# Side-chain replacements in a minibinder against a tyrosine recombinase

A tryptophan sits among nonpolar and acidic side chains on a largely helical surface of the target, a tyrosine-type recombinase/integrase from Lactobacillaceae. Facing it is a 66-residue minibinder with two helices. All complexes here are computed models, so every binding outcome is a prediction rather than a measurement.

Target sequence: MSNMNAVIKKQENGTWAFRASLKFDPKTGKRIQRRRSGFRTKAEAKDAYYKLLATDFKTLRQKEEHLVNFEDFVENTFKPWYKTQVKIQTFDDRSRLMKRYFKEFWNMKITAFDSLTVQKWQNSLLEGHSALYARRIFMTLSMVLQRAVTLEVIPKNPARIVGNIKAYQPEIDFWTKEEFEKVIAAASVDSFPDHFTFVCVWISFMTGLRSGEAKALQWEDLDWDNHTITVNKTVIRKGIDKFFFSTPKTKSGYRTLSLDQQTMDILLAWYEDQRIMNKSSFILSMDGLPLAQSSLAKMVDSAAEKAHVHRITVHALRHSHASLLIHMGENPLRIKERLGHADVRTTLGIYGHLYPNSNVEIAERLGNLIMAPQNVK

Starting binder: LDPFRVRNFTEPEEFRAWRAELRRALDALERAGSPDYPRAARLFRPAVYASLVRLIQVQIREAARQ

Predicted complex (target, then binder):
């Protein structure tokens, strides 16, 4: 097989053909020979010739073969590893995405993914889904291909070359200042559970804490003299009466927040009520245990219904806090610090669309400042 | 008895002064071993809490008119 020109020959009908001598058949001891014809170009014939020469080594070279089927890689290599890296809920969610959206790839070789194919698929996701959901689907493919890079199955990740979808998030849900004010105006104050509901909603909105951070707050974290609260942990419920603390994943999660006087007055009143009714080291506790996520969700739903405002998730109270800071004109670096983001790009990626885009408003403010340097009326 | 009831305030400083006075009255009952202390203690918390929330609600309505 040293002379390719002798192996691949042009036929009288203008097409190209070859005869390949393969390995010996172990059952017969005879050399396996295959003939292929009808190729339009010599290059196509040559490519088919080399592909065919590799075919019979399939059973002898399976462990060394880098031409991996995408479905086999996902099911037999990626998923078993991924299951050890993430929580079961995350694994199940990602597995459903893969099952739903990777159908067209299941019969592909993993080496067949190139930047053009990936970009076309990315565009098709945008036609059928919101940018945010399409971004999540695309990221799932990128994760699989990145694992293939790490395991040296492919040299580059074509999904990273294409880059992920830029998601503008106009769909983050939150309460405006006016909506929160309606919630406070409608609050019932008649009972200990009503007092607790008011405190949970107020603290969550006014601090912007992650729910795990808020649920973990203890009275020892509150400085009554300096009006501060220290965020240094989250709480995780393991069952009805079991919980443990977890530390922040990054140094930026360790932070001290200043509290306004109204919040301090609310906390003092709550401290005194809790001391008599059911003492706890946790601030957000009615029964001595850390507040459960489902209970907080029910409190937010109840507060929304009473106030005739739209329903939001618990996490959206944090979105509401960030939205209020932006409305106040607070800069992203200060918002980042208060929210406990490691990088201001996280803050801008989530909330950047809430900043006003109007140069007209800026021009009007500049004109008012210069034309009327005093507001003497 | 009568001091330990919900009040309507429009100014935060008035509320804080009243709460401080009410707290001192409660502490005095406790130190004296007064038979009124248990009832006063039960009334103190709802009185202060309800008065504070009403003050905040008044302030919200006042700001909305501006």
């Amino acid at each position: 097989m040293s002379n390719m020109n002798a192996v691949i020959k042009k036929q009288e009908n203008g097409t190209w053909a070859f005869r390949a001598s393969l390995k010996f058949d172990p059952k017969t001891g005879k050399r396996i020979q295959r003939r292929r014809s009808g190729f339009r170009t010599k290059a196509e014939a040559k490519d088919a010739y080399y592909k065919l020469l590799a075919t019979d080594f399939k059973t002898l070279r399976q462990k060394e073969e880098h031409l991996v089927n995408f479905e086999d890689f996902v099911e037999n290599t990626f998923k078993p590893w991924y299951k050890t890296q993430v929580k079961i809920q995350t694994f199940d969610d990602r597995s459903r995405l893969m099952k739903r959206y990777f159908k067209e790839f299941w019969n592909m070789k993993i080496t067949a993914f190139d930047s053009l194919t990936v970009q076309k698929w990315q565009n098709s996701l945008l036609e059928g889904h919101s940018a945010l959901y399409a971004r999540r689907i695309f990221m799932t493919l990128s994760m699989v291909l990145q694992r293939a890079v790490t395991l040296e199955v492919i040299p580059k990740n074509p999904a990273r070359i294409v880059g992920n979808i830029k998601a503008y998030q106009p769909e983050i849900d939150f309460w405006t200042k006016e909506e929160f004010e309606k919630v406070i105006a409608a609050a019932s104050v008649d009972s200990f559970p009503d007092h607790f509901t008011f405190v949970c909603v107020w603290i969550s909105f006014m601090t912007g804490l992650r729910s795990g951070e808020a649920k973990a707050l203890q009275w020892e974290d509150l400085d009554w003299d300096n009006h501060t609260i220290t965020v240094n942990k989250t709480v995780i419920r393991k069952g009805i009466d079991k919980f443990f603390f977890s530390t922040p994943k990054t140094k930026s999660g360790y932070r001290t927040l200043s509290l306004d006087q109204q919040t301090m007055d609310i906390l003092l009143a709550w401290y005194e009520d809790q001391r008599i009714m059911n003492k706890s080291s946790f601030i957000l506790s009615m029964d001595g245990l850390p507040l459960a996520q489902s209970s907080l969700a029910k409190m937010v739903d109840s507060a929304a219904e009473k106030a005739h405002v739209h329903r939001i998730t618990v996490h959206a109270l944090r979105h509401s806090h960030a939205s209020l800071l932006i409305h106040m004109g607070e800069n992203p670096l200060r918002i980042k610090e208060r929210l406990g983001h490691a990088d201001v790009r996280t803050t801008l990626g989530i909330y950047g669309h809430l900043y006003p885009n109007s140069n007209v408003e800026i021009a009007e403010r500049l004109g008012n400042l210069i034309m009327a340097p005093q507001n003497v009326k | 008895l009568d001091p330990f009831r919900v009040r309507n305030f429009t100014e935060p400083e008035e509320f804080r002064a009243w709460r401080a006075e009410l707290r001192r009255a409660l502490d005095a009952l406790e130190r004296a071993g007064s038979p009124d202390y248990p009832r006063a203690a039960r009334l103190f918390r709802p009185a202060v809490y309800a008065s504070l929330v009403r003050l905040i609600q008044v302030q919200i309505r006042e700001a909305a008119r501006q």

Replacements are always in the binder. Each design is compared with the parent sequence, meaning the best one so far.

## p.Arg16Met + p.Ile60Arg

What happens when helix 1 gives up an arginine and helix 2 acquires one?

The modelled interaction gets much weaker. In the parent sequence, Arg16 lies against target Gln261 and forms a salt bridge with Asp265, while Ile60 meets target Glu181 and Ile184. The design cannot be placed reliably, so losing the charge pair and putting a charge beside Ile184 are only possible causes.

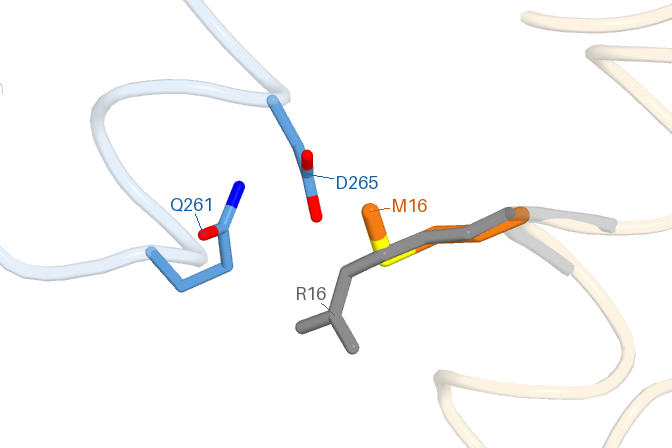
p.Arg16Met laid onto the parent pose, with the old side chain gray, the new one orange, and target Gln261 and Asp265 blue. Here and below, any dashes link polar atoms that lie close in one sampled model; a bond that most other predictions lack is treated as absent in the text.

## p.Tyr49Ala

How does trimming a helix 2 tyrosine to alanine turn out?

It is expected to enhance affinity greatly, and is carried forward. Tyr49 rests on target Val189, His195 and Phe198 and hydrogen-bonds to the backbone of Asp194 and His195. Ala49 keeps only the packing with Val189 and His195, but binder Arg45 now reaches target Ser191 and bonds to the Asp190 backbone. The small side chain may let the helix settle more comfortably beside this target loop.

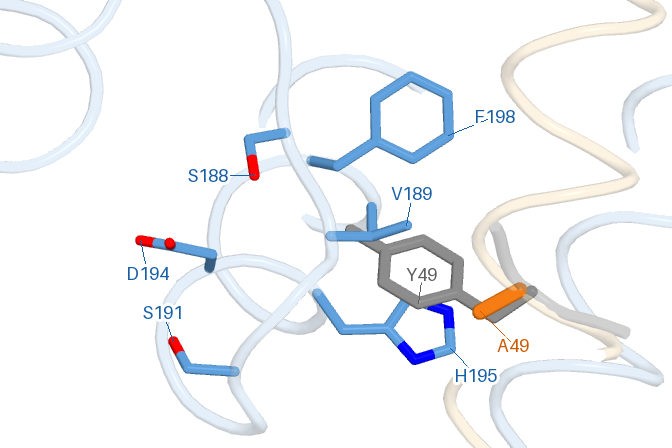
p.Tyr49Ala with target Val189, Ser191, Asp194, His195 and Phe198.

## p.Arg23Glu + p.Gln57Ser

What follows from reversing a charge on helix 1 and shortening a polar residue on helix 2?

The design scores far below the parent sequence. Arg23 pairs with target Glu272, whereas Glu23 brings two negative charges together. Gln57 hydrogen-bonds to the backbone of target Ile184 and Ala185, which the shorter serine hardly reaches. Binder Arg16, Phe44 and Arg45 also lose some packing. Both repulsion and missing hydrogen bonds plausibly contribute.

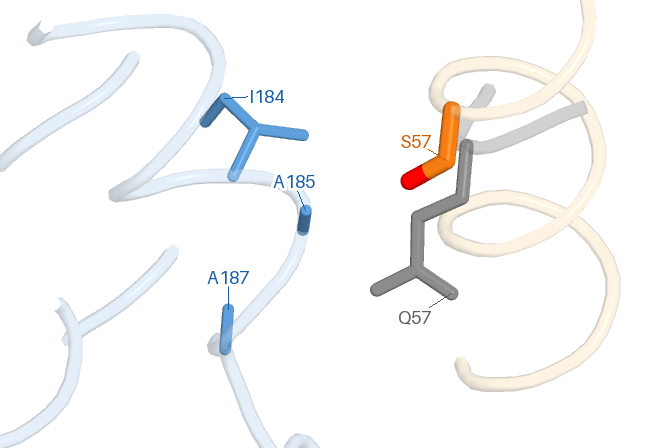
p.Gln57Ser beside target Ile184, Ala185 and Ala187.

## p.Arg16Glu + p.Arg45Lys

What if one arginine turns acidic and another becomes lysine?

This pair is expected to hurt badly. In the parent sequence, Arg16 and Arg45 form salt bridges with target Asp265 and Asp273, respectively. Glutamate could repel Asp265, and lysine, though still positive, has fewer hydrogen-bonding options than arginine. No dependable binding arrangement emerges to check either idea.

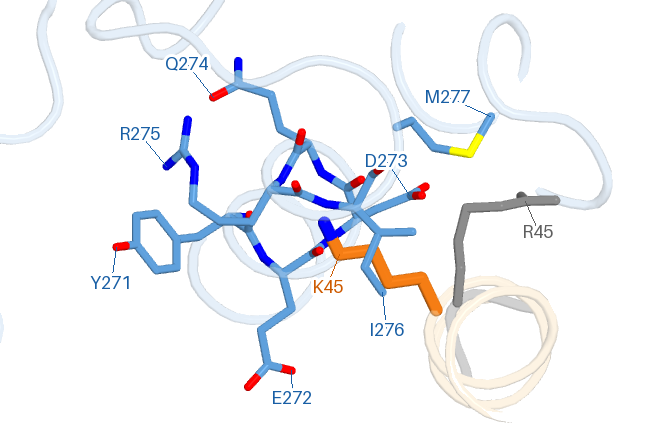
p.Arg45Lys superimposed on the parent pose, near target Glu272, Asp273, Ile276 and Met277.

## p.Phe44Tyr + p.Val48Tyr

How do two tyrosines fare, one turn apart on helix 2?

They are expected to reduce affinity sharply. Phe44 leans on target Glu272, while Tyr44 only grazes it and Ile276. Val48 scarcely meets target Ala269, while Tyr48 packs against Leu268 and Ala269 and bonds to the latter's backbone. Binder Arg19 gains a salt bridge to target Asp265, but Arg16 loses its packing there and Arg23 ends up near the target's like-charged Arg275. The added bulk may unsettle neighboring contacts.

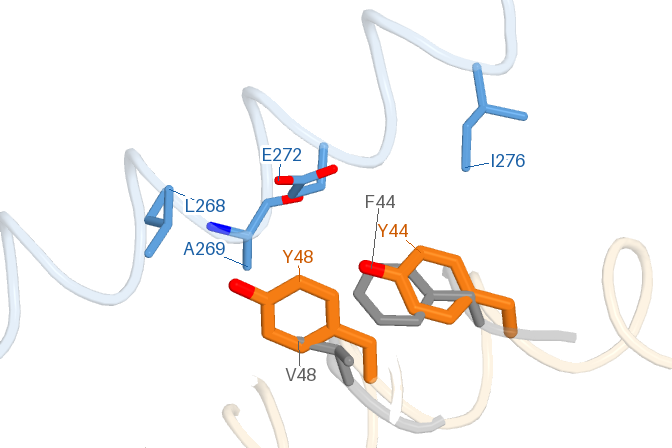
p.Phe44Tyr + p.Val48Tyr with target Leu268, Ala269, Glu272 and Ile276.

## p.Leu52Trp + p.Ile56Asn

What comes of exchanging two aliphatic residues on helix 2 for a large ring and an amide?

The modelled interaction becomes far weaker, and the binder's placement is uncertain. In the parent sequence, Leu52 sits against target Asp265 and Ile266, and Ile56 against target Trp202 and Ile266. Tryptophan may be too bulky for this space, and asparagine too polar for its greasy surroundings.

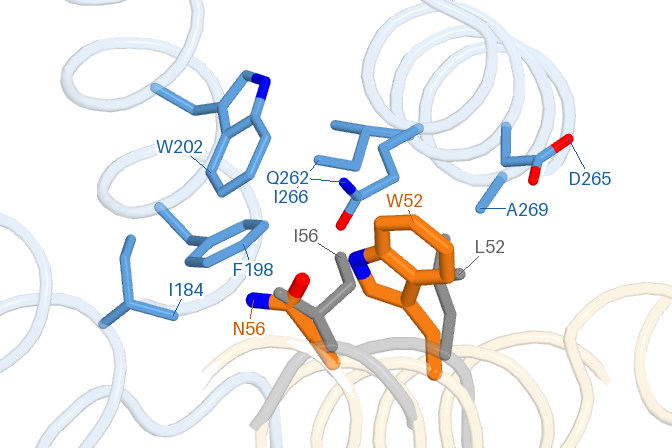
p.Leu52Trp + p.Ile56Asn overlaid on the parent pose, among target Phe198, Trp202, Asp265 and Ile266.

## p.Arg16Gln + p.Val53Phe

What is the effect of a neutral amide at position 16 and an aromatic ring at 53?

Together they score far below the parent sequence. Val53 fits against target Val189 and Phe198, where phenylalanine might be crowded, and glutamine cannot reproduce the salt bridge from Arg16 to target Asp265. Both explanations are tentative, since the new complex is too uncertain to yield contacts.

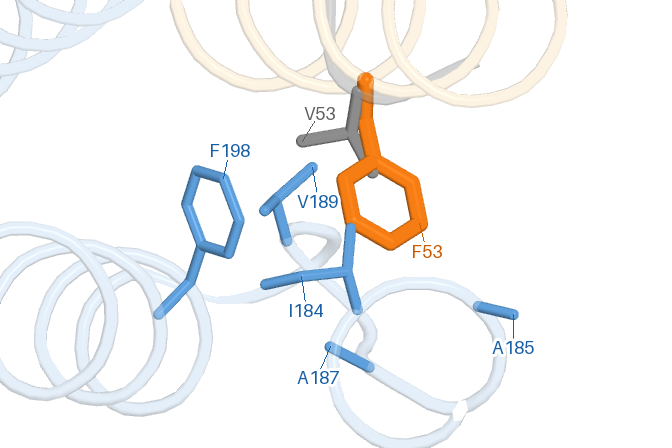
p.Val53Phe with target Ile184, Val189 and Phe198.

## p.Ala50Ser + p.Leu52His

How does helix 2 respond when two of its nonpolar residues become polar?

A large reduction in affinity is expected. Ala50 only brushes target Val189, whereas Leu52 packs against target Asp265 and Ile266. That makes histidine the likelier cause, but the replacements come together and give no trustworthy pose.

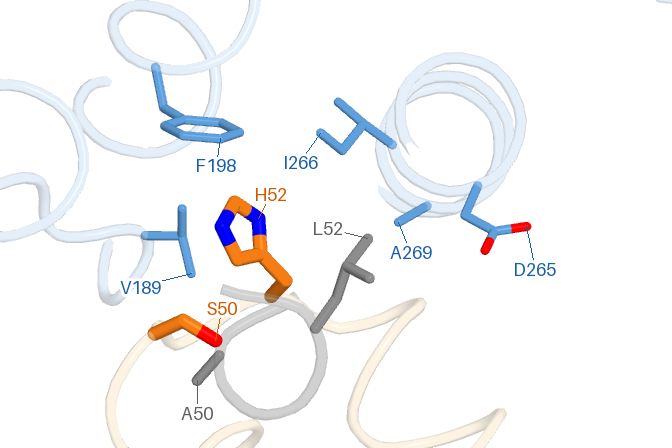
p.Ala50Ser + p.Leu52His near target Val189, Phe198, Asp265 and Ile266.

## p.Arg45Ile + p.Ile56Val

What if position 45 turns nonpolar and position 56 shrinks by one carbon?

The modelled interaction gets weaker. Ile45 touches target Glu272 and Asp273 but lacks the arginine's salt bridge to Asp273 and hydrogen bond to the Asp190 backbone. Val56 retains target Trp202 and loses Ile266. Binder Gln57 adds a bond to the backbone of target Ala187, apparently too little to compensate.

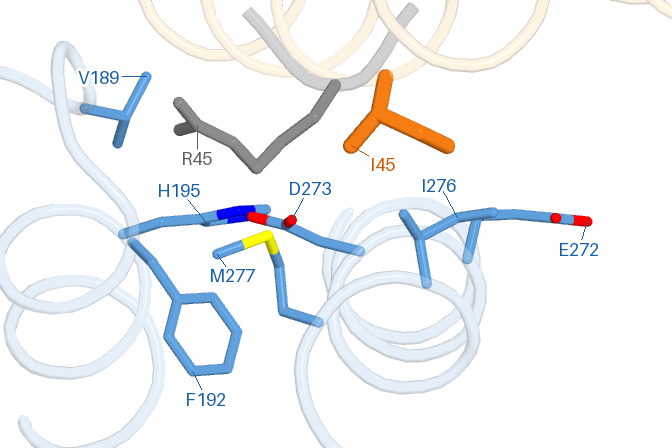
p.Arg45Ile with target Glu272, Asp273, Ile276 and Met277.

## p.Phe44Arg + p.Ile60Phe

Where does a design with arginine at 44 and phenylalanine at 60 stand?

It scores below the parent sequence. Position 44 trades packing against target Glu272 for a salt bridge, and Phe60 adds target Trp202 to the existing Glu181 and Ile184 contacts. Binder Arg19 also pairs with target Asp265, while Arg45 leaves target Ser191. These changes look mostly favorable and do not explain the result.

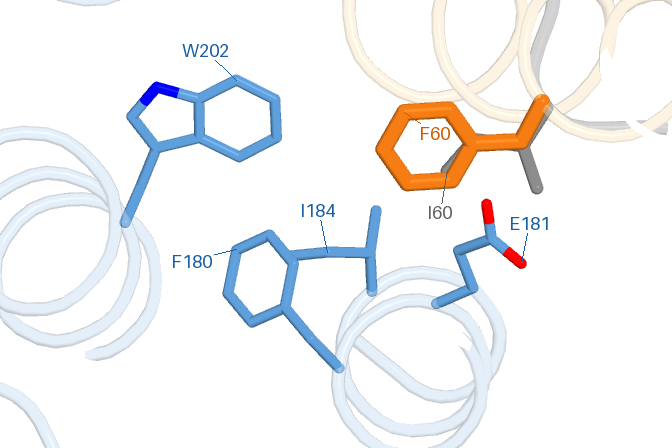
p.Ile60Phe beside target Phe180, Glu181, Ile184 and Trp202.

## p.Leu52His + p.Ile60Leu

What does histidine at 52 do when combined with leucine at 60?

The combination is expected to hurt greatly. Both positions keep their target partners: Asp265 and Ile266 for His52, Glu181 and Ile184 for Leu60. Contacts alone therefore give no explanation. Both designs containing His52 fare very poorly, suggesting a cost for burying its polar ring, though neither isolates it.

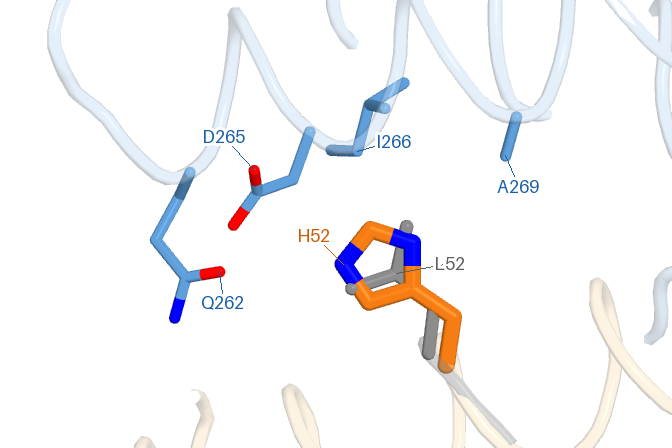
p.Leu52His with target Gln262, Asp265, Ile266 and Ala269.

## p.Arg31Ala + p.Arg42Met

What happens when an arginine on each helix becomes nonpolar?

The modelled interaction gets stronger, and both replacements join Ala49 in the parent sequence. Neither arginine has a consistent target partner, nor does Ala31, but Met42 settles against target Met277. Binder Arg45 shifts from target Asp190 and Ser191 to Phe192 and Met277, and Arg23 adds packing with target Glu272. A new nonpolar contact between flexible methionines is a plausible reason, although Ala31 may contribute.

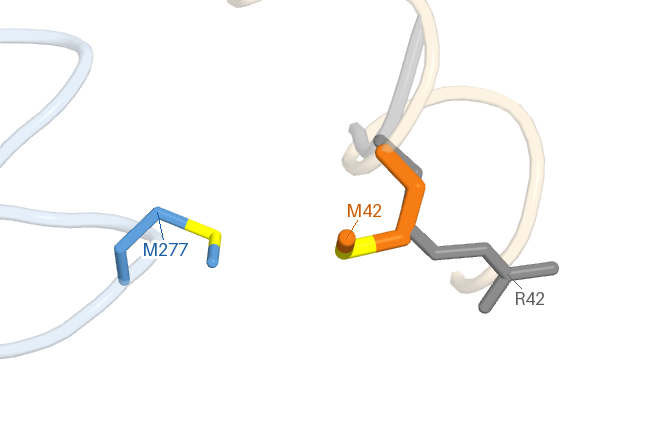
p.Arg42Met beside target Met277.

## p.Pro46Gln + p.Ala63Arg

How do glutamine in place of a helix 2 proline and arginine near the C-terminus perform?

They are expected to help, and both are kept. Position 46 skims target Asp190 before and after, and Arg63 lightly touches target Gln262, whereas alanine has no lasting contact. Binder Arg45 gains target Ile276, and Gln57 bonds to the backbone of target Ala187. Meanwhile, binder Arg19 and Arg23 lose interactions with target Glu272, as does Phe44 with target Ile276. This mixed picture leaves the cause unclear, though removing proline may allow a more regular helix.

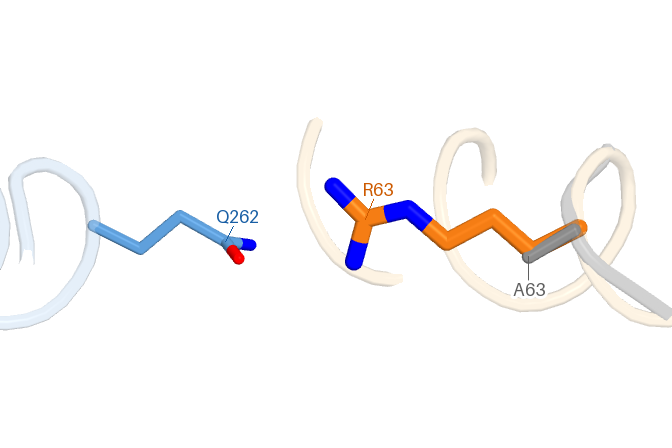
p.Ala63Arg with target Gln262.

## p.Arg45Gln + p.Gln57Arg

What if an arginine and a glutamine on helix 2 trade places?

The swap is expected to reduce affinity. Gln45 offers target Asp273 a hydrogen bond instead of a salt bridge, keeping Ile276 but losing Met277. Arg57 preserves the backbone bonds to target Ile184, Ala185 and Ala187 but no longer packs against Ile184. The missing charge pair and the reduced packing could both matter.

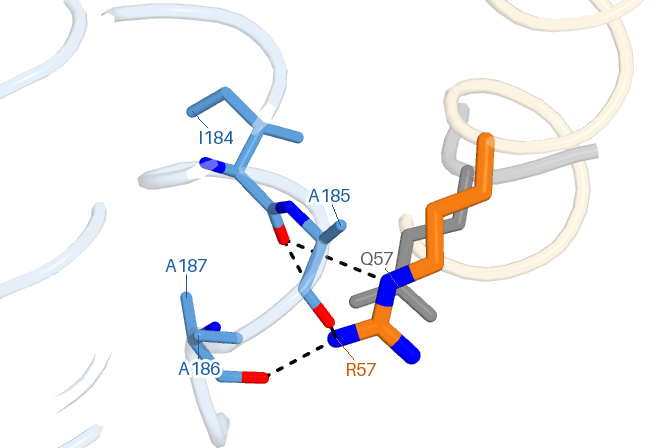
p.Gln57Arg alongside target Ile184, Ala185, Ala186 and Ala187.

## p.Ala32Ser + p.Ser34Asp

What results from serine late in helix 1 and aspartate in the adjoining loop?

The design scores about level with the parent sequence and is not adopted. Neither position engages the target steadily, before or after. A salt bridge appears between binder Arg19 and target Glu272 without evident benefit.

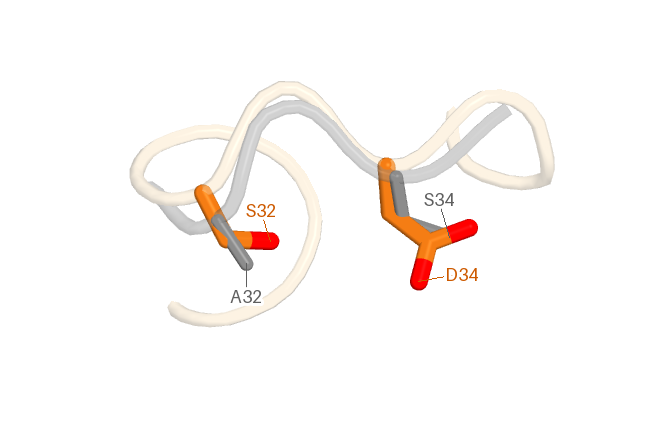
p.Ala32Ser + p.Ser34Asp, with no target residue near enough to draw.

## p.Ala25Arg

How does an extra arginine on helix 1 affect the prediction?

The modelled interaction is essentially unchanged, so the parent sequence stays. Neither alanine nor arginine at 25 makes a persistent target contact, which probably explains the tolerance. Binder Arg19 again pairs with target Glu272.

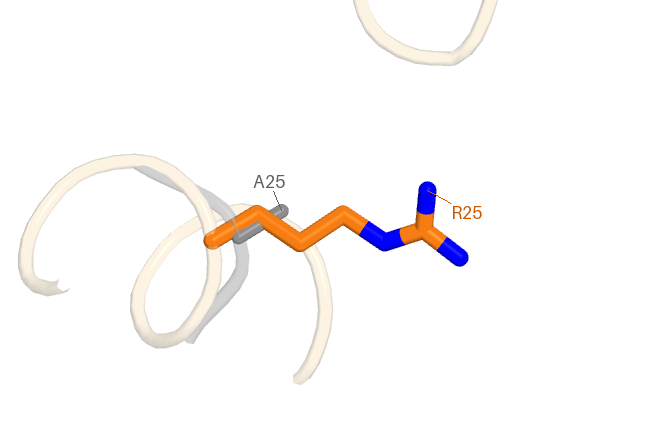
p.Ala25Arg, with no target residue within drawing range.

## The resulting binder

The best design overall carries p.Arg31Ala + p.Arg42Met + p.Pro46Gln + p.Tyr49Ala + p.Ala63Arg. It scores far above the starting binder, and its interface is predicted with confidence.

Final sequence: LDPFRVRNFTEPEEFRAWRAELRRALDALEAAGSPDYPRAAMLFRQAVAASLVRLIQVQIRERARQ

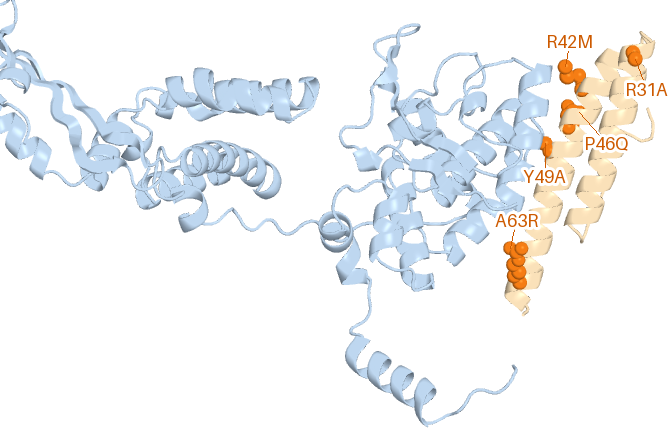
The whole final complex, with the target pale blue, the binder pale orange, and side chains that differ from the start as orange spheres.

## What this target wants from a binder

The predictions favor a nonpolar stripe of modestly sized side chains along helix 2. Binder Ala49 and Val53 face target Val189, His195 and Phe198, while Leu52, Ile56 and Ile60 cover target Ile266, Trp202 and Ile184. Alanine over tyrosine at 49 is the clearest preference, because that replacement is made alone. The other interface preferences are inferred from pairs.

Around the stripe, the models favor arginines at binder positions 16 and 45 for target Asp265 and Asp273, and a polar side chain at 57 long enough to reach the target backbone, as glutamine is. They also favor Met42 beside target Met277, introduced with Ala31, and Gln46 together with Arg63. Binder positions 25, 32 and 34 appear tolerant.

The predictions argue against acidic residues opposite target Asp265 or Glu272, polar residues at binder positions 52 and 56, and aromatic bulk at 48, 52, 53 or 60. On this surface, a comfortable fit appears to count for more than extra contacts.